The binder covers a mostly helical face of an acyl carrier protein from Aurantimonadaceae, where leucine, valine and isoleucine side chains lie among aspartates and glutamates. The binder is a nanobody, and both chains are numbered sequentially rather than by an antibody scheme. Every structure and outcome here is computed, with nothing measured in a laboratory.

Target sequence: MLTSAVDAASAEARAVVGPKVRAAIADILGVAKFEVTDGASLTNDLGADSLDLVEIAIELEGQFDVVLDDETVERAASVKDFVDAVMTCLARRAS

Starting binder: DVQLQASGGGSVQAGGSLRLSCVASQNTSNLNYMGWYRQVPGSQRERVALIYRGRPYVAGSVEGRFTISRDNAKNSIYLQMNNLKPEDSAVYYCRARFSSWYWGQGTQVTVSS

Predicted starting complex, target first:
């Protein structure tokens, strides 16, 4: 339940950010868009290596004009981890 | 705008070494991303090595053989390639992100067995 303007704005922003993050990941990894679900493992399901993860981070930083945390770049396990990281950066910028 | 000038390619016997250079027309000390890619005709461009926020990363296929580095005083990045193998033959491109992505022109590396 979204009970505040902040919660509603965050849900709306995620609805925009999520698809853009998933599209960027699909393009960079060369996989079909339907394979790139939030729960997909970047390495196990989508075949990403460490260079791929860094390339994804750099693309998202450019697309959203943010700087992702080092932990995200080094330890992202799932597609959702990148979506969450972008959302966190956007929320901090708005503060 | 930014220009990246790649050089240092050439022909070498297997087991040999080459050092690629990429000189930027702008200061590189504040870049978050710079790296090297390679491409064999008819194939996708392959990531080889990159520096991201000052940390080097290399592809598994070249780990222990290739080293990426930079010299900010010369606005340059380097790829030291040791113990070269015929499968390392490709056109090598440098890439960097200033305000936008920029690619250098390719430099050919040919490794004969």
């Amino acid at each position: 339940m979204l009970t505040s303007a902040v919660d509603a704005a965050s849900a709306e922003a995620r609805a925009v950010v999520g698809p853009k993050v998933r599209a960027a990941i699909a393009d960079i990894l060369g996989v079909a868009k339907f394979e790139v679900t939030d729960g997909a493992s970047l390495t196990n399901d989508l075949g990403a290596d460490s260079l791929d993860l860094v390339e994804i981070a750099i693309e998202l930083e450019g697309q959203f004009d943010v700087v992702l945390d080092d932990e995200t770049v080094e330890r992202a396990a799932s597609v959702k981890d990148f979506v969450d990281a972008v959302m966190t950066c956007l929320a901090r910028r708005a503060s | 705008d930014v220009q990246l000038q790649a050089s240092g390619g050439g022909s070498v016997q297997a087991g040999g070494s080459l050092r690629l250079s990429c000189v930027a027309s702008q200061n590189t000390s504040n870049l978050n991303y710079m790296g090297w890619y390679r491409q064999v005709p008819g194939s996708q461009r392959e990531r080889v090595a990159l520096i991201y926020r000052g940390r080097p990363y290399v592809a598994g296929s070249v780990e222990g053989r290739f080293t990426i580095s930079r010299d900010n005083a010369k606005n340059s990045i380097y790829l030291q390639m040791n113990n070269l193998k015929p499968e390392d033959s490709a056109v090598y491109y440098c890439r960097a992100r200033f305000s936008s992505w920029y690619w250098g022109q390719g430099t050919q590396v040919t490794v004969s067995s």

At the start, the binder's Tyr33, Leu50, Tyr52, Tyr57 and Trp101 cover a hydrophobic strip formed by the target's Leu51, Val54, Ile58 and Val73. Binder arginines 47, 53, 55 and 95 form salt bridges with the surrounding acids. Each variant is built on the running best and compared with it.

The binder's Arg97, in CDR3, only brushes the target's Ile58 and Gly62. What happens to binding with R97Y?

Prediction: Binding probably deteriorates, so the starting design stays. The variant cannot be placed on the target with confidence, and the arginine's slight contacts do not explain why.

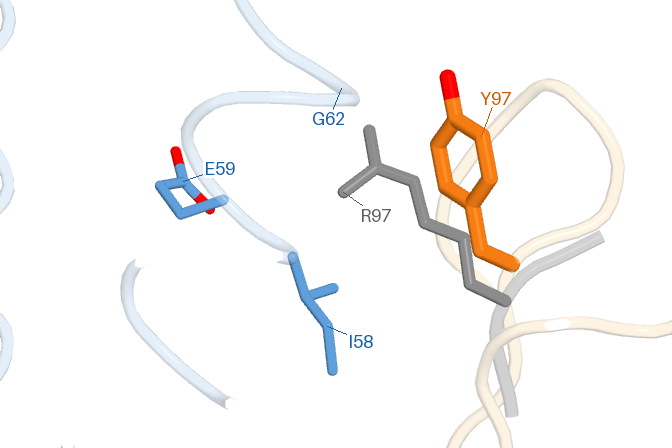
R97Y near the target's Ile58, Glu59 and Gly62, with the old side chain gray, the new one orange and target residues blue. Throughout, dashed lines are the polar contacts of just the one model drawn; the text goes by what most predictions agree on, which may be fewer bonds.

In the binder's CDR2, Arg53 pairs with the target's Glu61 and Asp70 and hydrogen-bonds to the Leu68 backbone, while Arg55 pairs with Asp70 and Glu74. Do R53Y and R55K, together with R97Y, make it bind better?

Prediction: Yes, binding goes up, and all three mutations enter the running best. Tyr53 hydrogen-bonds to Glu61 and rests against Val67 and Asp69, Lys55 keeps both salt bridges, and Tyr97 makes no lasting contact. The binder's Tyr52 also gains contact with Ala57, Asp69 and Asp70. Closer packing of CDR2 may be responsible, but no single mutation can take the credit.

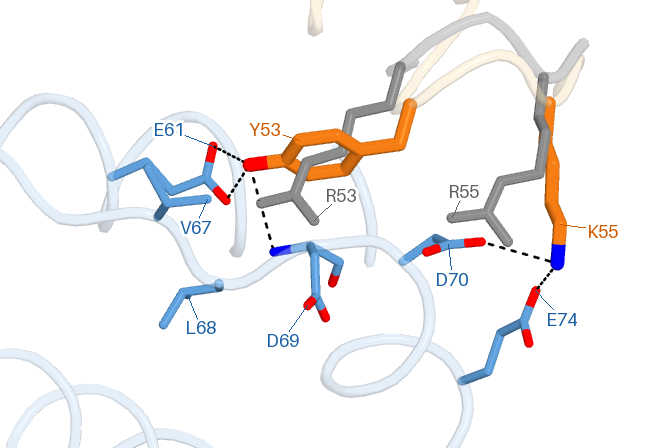
R53Y and R55K with the target's Glu61, Val67, Asp70 and Glu74.

The binder's Tyr33, in CDR1, lies against the target's Ile58 and hydrogen-bonds to Glu61. What would you expect Y33L to do to the strength of binding?

Prediction: Probably weaken it. No reliable binding arrangement emerges. Leucine is hydrophobic but shorter and has no hydroxyl, so it presumably cannot serve both target residues.

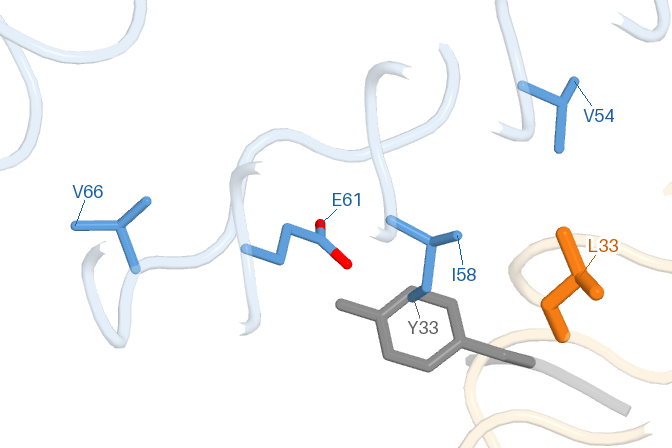
Y33L with the target's Val54, Ile58 and Glu61.

The binder's Leu50 touches the target's Leu51. What does L50V do to the interaction?

Prediction: It loosens the interaction. Val50 touches both Leu51 and Val54, but the neighboring contacts rearrange, and the binder's Tyr33 loses its hydrogen bond to Glu61. The shorter side chain may shift the binder at the expense of that bond.

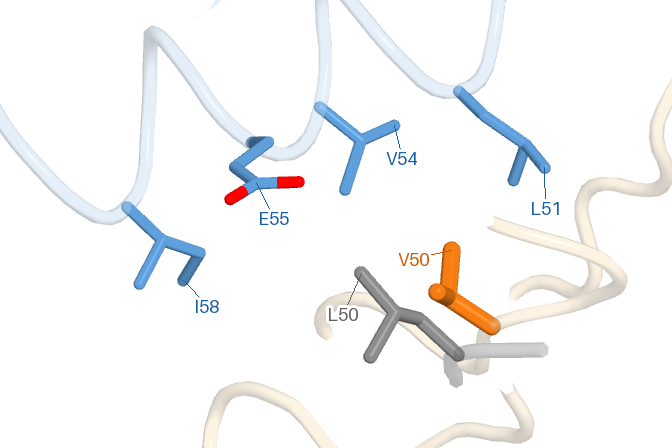
L50V with the target's Leu51, Val54, Glu55 and Ile58.

The binder's Tyr52 spans the target's Val54, Ile58, Val73 and nearby residues, hydrogen-bonding to Glu61 and the Asp69 backbone. Tyr33 also bonds to Glu61, and Tyr57 touches Val54. Is a variant with Y33F, Y52W and Y57L an improvement?

Prediction: No, a large regression. The model finds no dependable placement. Three hydroxyls disappear and side-chain shapes change at once, so the cause cannot be assigned to one mutation.

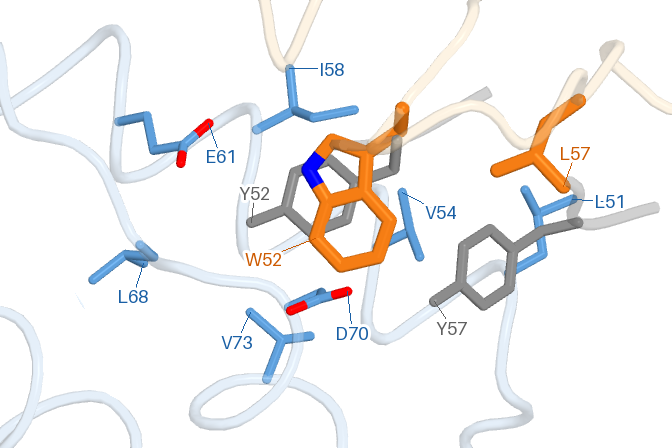
Y52W and Y57L with the target's Val54, Ile58, Glu61 and Asp70.

The binder's Tyr33 and Tyr52 both cover the target's Ile58 and bond to Glu61, whereas its Val58 only grazes Leu51. What happens to binding with Y33N, Y52S and V58Y?

Prediction: Binding probably deteriorates. The complex becomes uncertain. Asparagine and serine can form hydrogen bonds, but they probably leave bare the hydrophobic surface that two rings covered, although V58Y may also contribute.

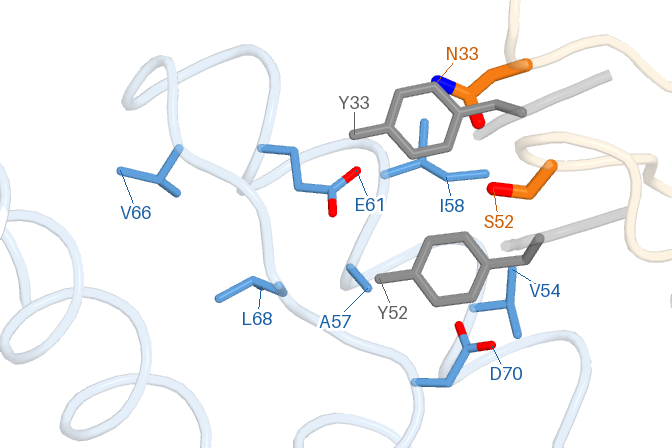
Y52S and Y33N with the target's Val54, Ile58 and Glu61.

The binder's Tyr52 and Tyr53 both hydrogen-bond to the target's Glu61, and Tyr57 rests on Val54. Do Y52R, Y53R and Y57L together give better binding?

Prediction: No, it binds worse. There is no trustworthy arrangement to inspect. Added positive charge might suit this acidic surface, but it does not carry this combination, and the individual effects remain tangled.

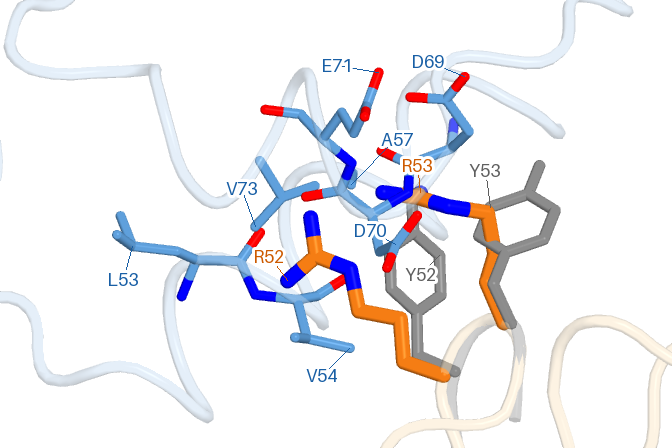
Y52R and Y53R laid onto the earlier design's pose, near the target's Val54, Asp69 and Asp70.

The only steady partner of the binder's Tyr57 is the target's Val54. What would you expect from Y57M alone?

Prediction: Probably much weaker binding. The binder no longer settles convincingly on the target. Flexible methionine seems a poor substitute for a rigid ring here, which suggests that losing Tyr57 also hurt the two variants containing Y57L.

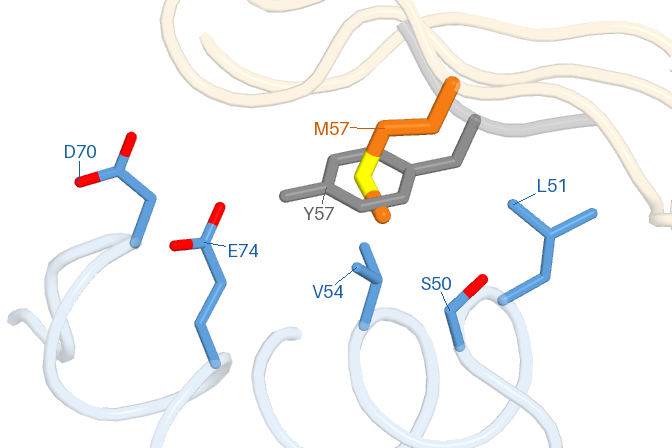
Y57M with the target's Leu51, Val54 and Glu74.

The binder's Lys55 pairs with the target's Asp70 and Glu74, Tyr57 touches Val54, and Ala59 just reaches Leu51. What do K55E, Y57V and A59Y do to the interaction?

Prediction: They loosen it greatly. No credible complex results. Glutamate would face two like charges, and the ring at 57 is gone again; either could account for the loss, and A59Y is not tested separately.

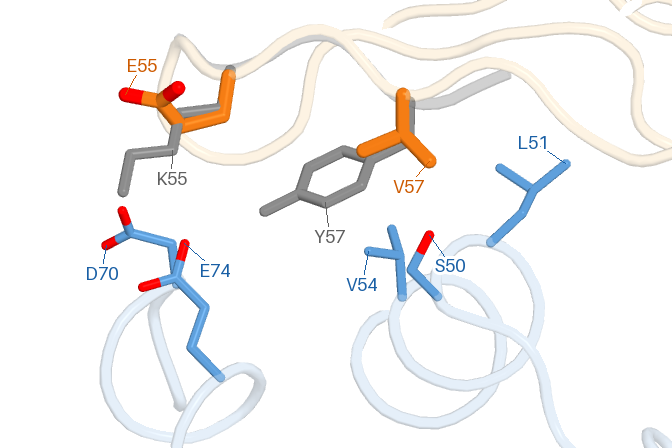
Y57V and K55E laid onto the earlier design's pose, near the target's Val54, Asp70 and Glu74.

The binder's Tyr52 covers the hydrophobic strip and hydrogen-bonds to the target's Glu61 and Asp69 backbone. Is Y52R by itself an improvement?

Prediction: Yes, an improvement, and it joins the running best. Arg52 still lies along Val54 and Ile58, while its tip forms salt bridges with Glu61 and Asp70 and a hydrogen bond to the Leu68 backbone. The binder's Tyr53 gives up its bond to Glu61. Arginine probably suits this spot because its stem covers hydrophobic surface while its charge reaches the acids. The earlier setback with Y52R therefore seems to stem from the accompanying mutations.

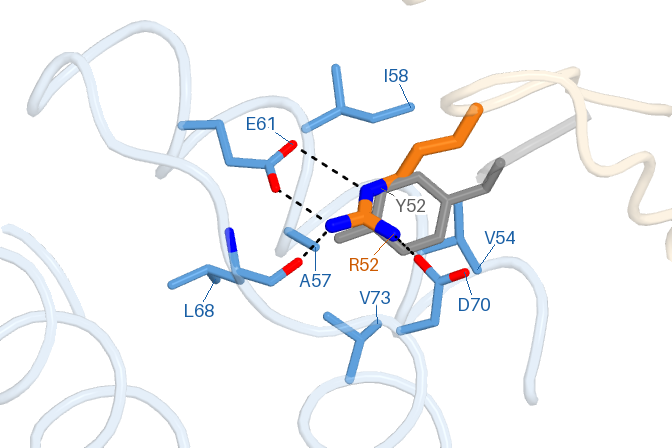
Y52R with the target's Val54, Ile58, Glu61, Leu68 and Asp70.

The binder's Met34, in CDR1, has no lasting contact with the target. What happens to binding with M34A?

Prediction: Binding probably improves, and the mutation is carried forward. Ala34 also stays clear of the target, but Arg52 now reaches the target's Val73. A small adjustment within the nanobody could be the cause, though the contacts explain little.

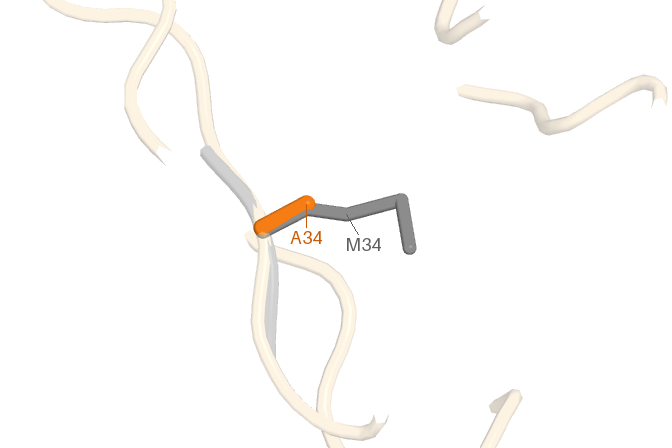
M34A, with no target residue close enough to be drawn.

The binder's Val58 skims the target's Ser50 and Leu51. Does V58A make it bind better?

Prediction: No, binding stays about the same, and the running best keeps valine. Ala58 still grazes Leu51, so this peripheral side chain probably contributes little.

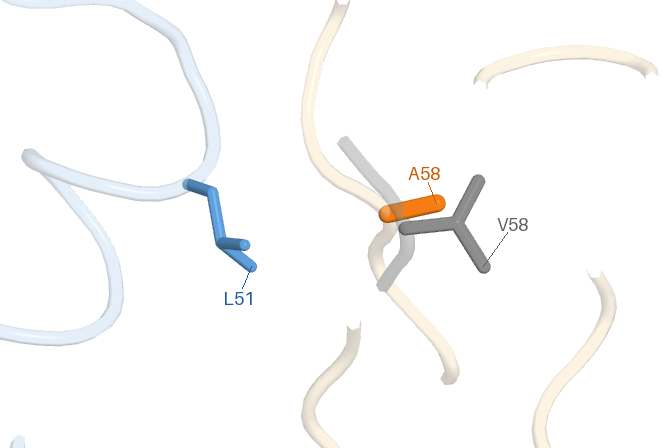
V58A beside the target's Leu51.

The binder's Tyr53 now rests on the target's Val67, Lys55 pairs with Glu74, and Val58 skims Ser50 and Leu51. What would you expect from Y53G, K55R and V58Y?

Prediction: Probably much weaker binding. Gly53 loses touch with the target, while Arg55 keeps the salt bridge and Tyr58 remains marginal. The binder's Tyr97 gains contact with Gly62, but Leu50 parts from Glu55 and Tyr57 from Glu74. Glycine, which removes a ring and can make a loop floppier, is a plausible but unproven cause.

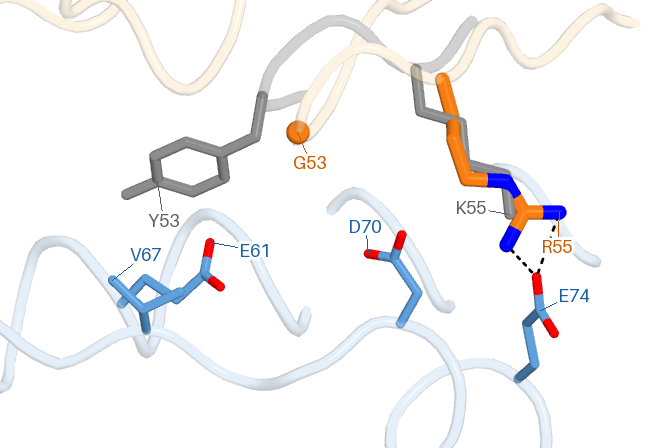
K55R and Y53G with the target's Glu61, Val67, Asp70 and Glu74.

The binder's Leu50 sits against the target's Leu51, Val54 and Glu55. What does L50Y do to the interaction?

Prediction: It loosens the interaction greatly. The variant's position on the target becomes doubtful. Tyrosine is probably too bulky, and since the smaller valine also fared worse, this site seems to select for size.

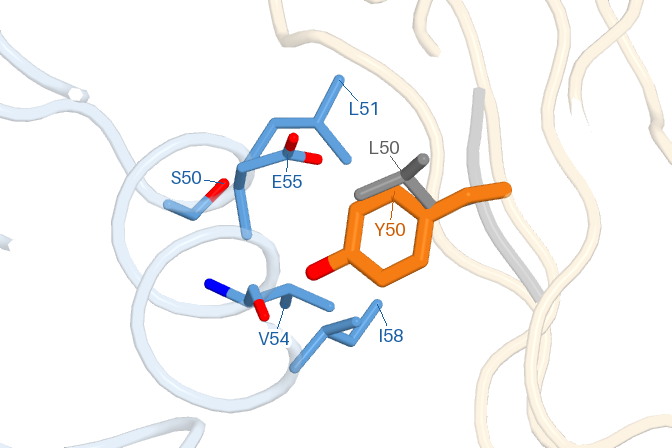
L50Y laid onto the earlier design's pose, near the target's Leu51, Val54 and Glu55.

The binder's Tyr33 still covers the target's Ile58 and hydrogen-bonds to Glu61. Is Y33H an improvement?

Prediction: No, a regression. His33 keeps Ile58 but loses Glu61, which the binder's Tyr53 now touches. Like leucine, histidine appears too short to do both jobs.

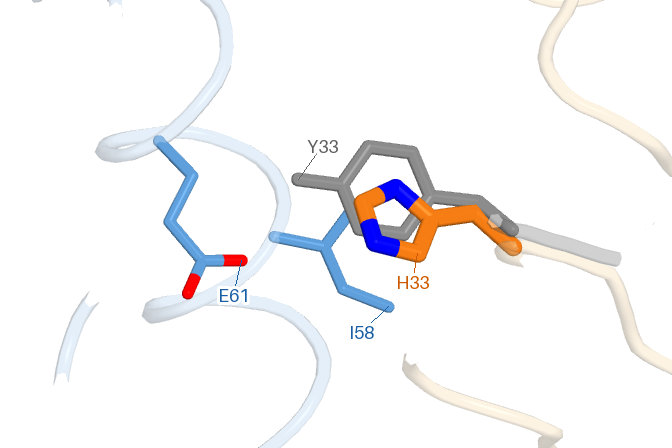
Y33H with the target's Ile58 and Glu61.

The binder's Arg52 lies across the target's Val54, Ile58 and Val73, pairs with Glu61 and Asp70, and bonds to the Leu68 backbone. What happens to binding with R52M?

Prediction: Binding probably deteriorates sharply. No convincing complex forms in the model. Methionine offers a long hydrophobic stem but lacks the hydrogen-bonding tip that arginine and tyrosine both seem to use here.

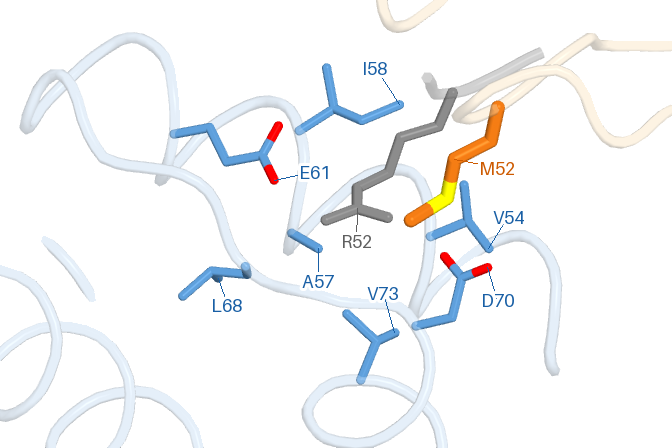
R52M with the target's Val54, Ile58, Glu61 and Asp70.

The best design overall carries M34A, Y52R, R53Y, R55K and R97Y. It is predicted to bind far better than the start, although its modelled interface is only moderately confident.

Final binder: DVQLQASGGGSVQAGGSLRLSCVASQNTSNLNYAGWYRQVPGSQRERVALIRYGKPYVAGSVEGRFTISRDNAKNSIYLQMNNLKPEDSAVYYCRAYFSSWYWGQGTQVTVSS

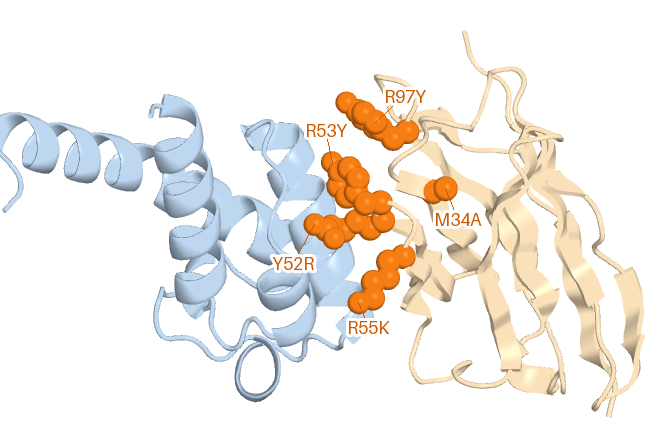
The final complex, with the target pale blue, the binder pale orange and side chains that differ from the start as orange spheres.

What, then, does this target want? The predictions favor side chains that cover its hydrophobic strip while reaching the acids alongside. On the binder, that means arginine at 52 for Glu61 and Asp70, tyrosine at 33 for Ile58 and Glu61, and tyrosine at 57 for Val54 and, in the final model, a hydrogen bond to Glu74. Position 50 favors leucine against Leu51 and Val54. Tyrosine at 53 on Val67 and a positive charge at 55 facing Glu74 also fit, though neither is tested alone, and alanine at 34 seems to help indirectly.

The binder's Tyr37, Arg47 and Arg95 meet the target's Glu55, Arg47 also pairs with Asp52, and Trp101 covers Ile58, but none of these is varied. The predictions argue against replacing the tyrosines at 33 and 57, resizing Leu50 or putting a purely hydrophobic side chain at 52. With less certainty, they also disfavor glycine at 53 and an acid at 55.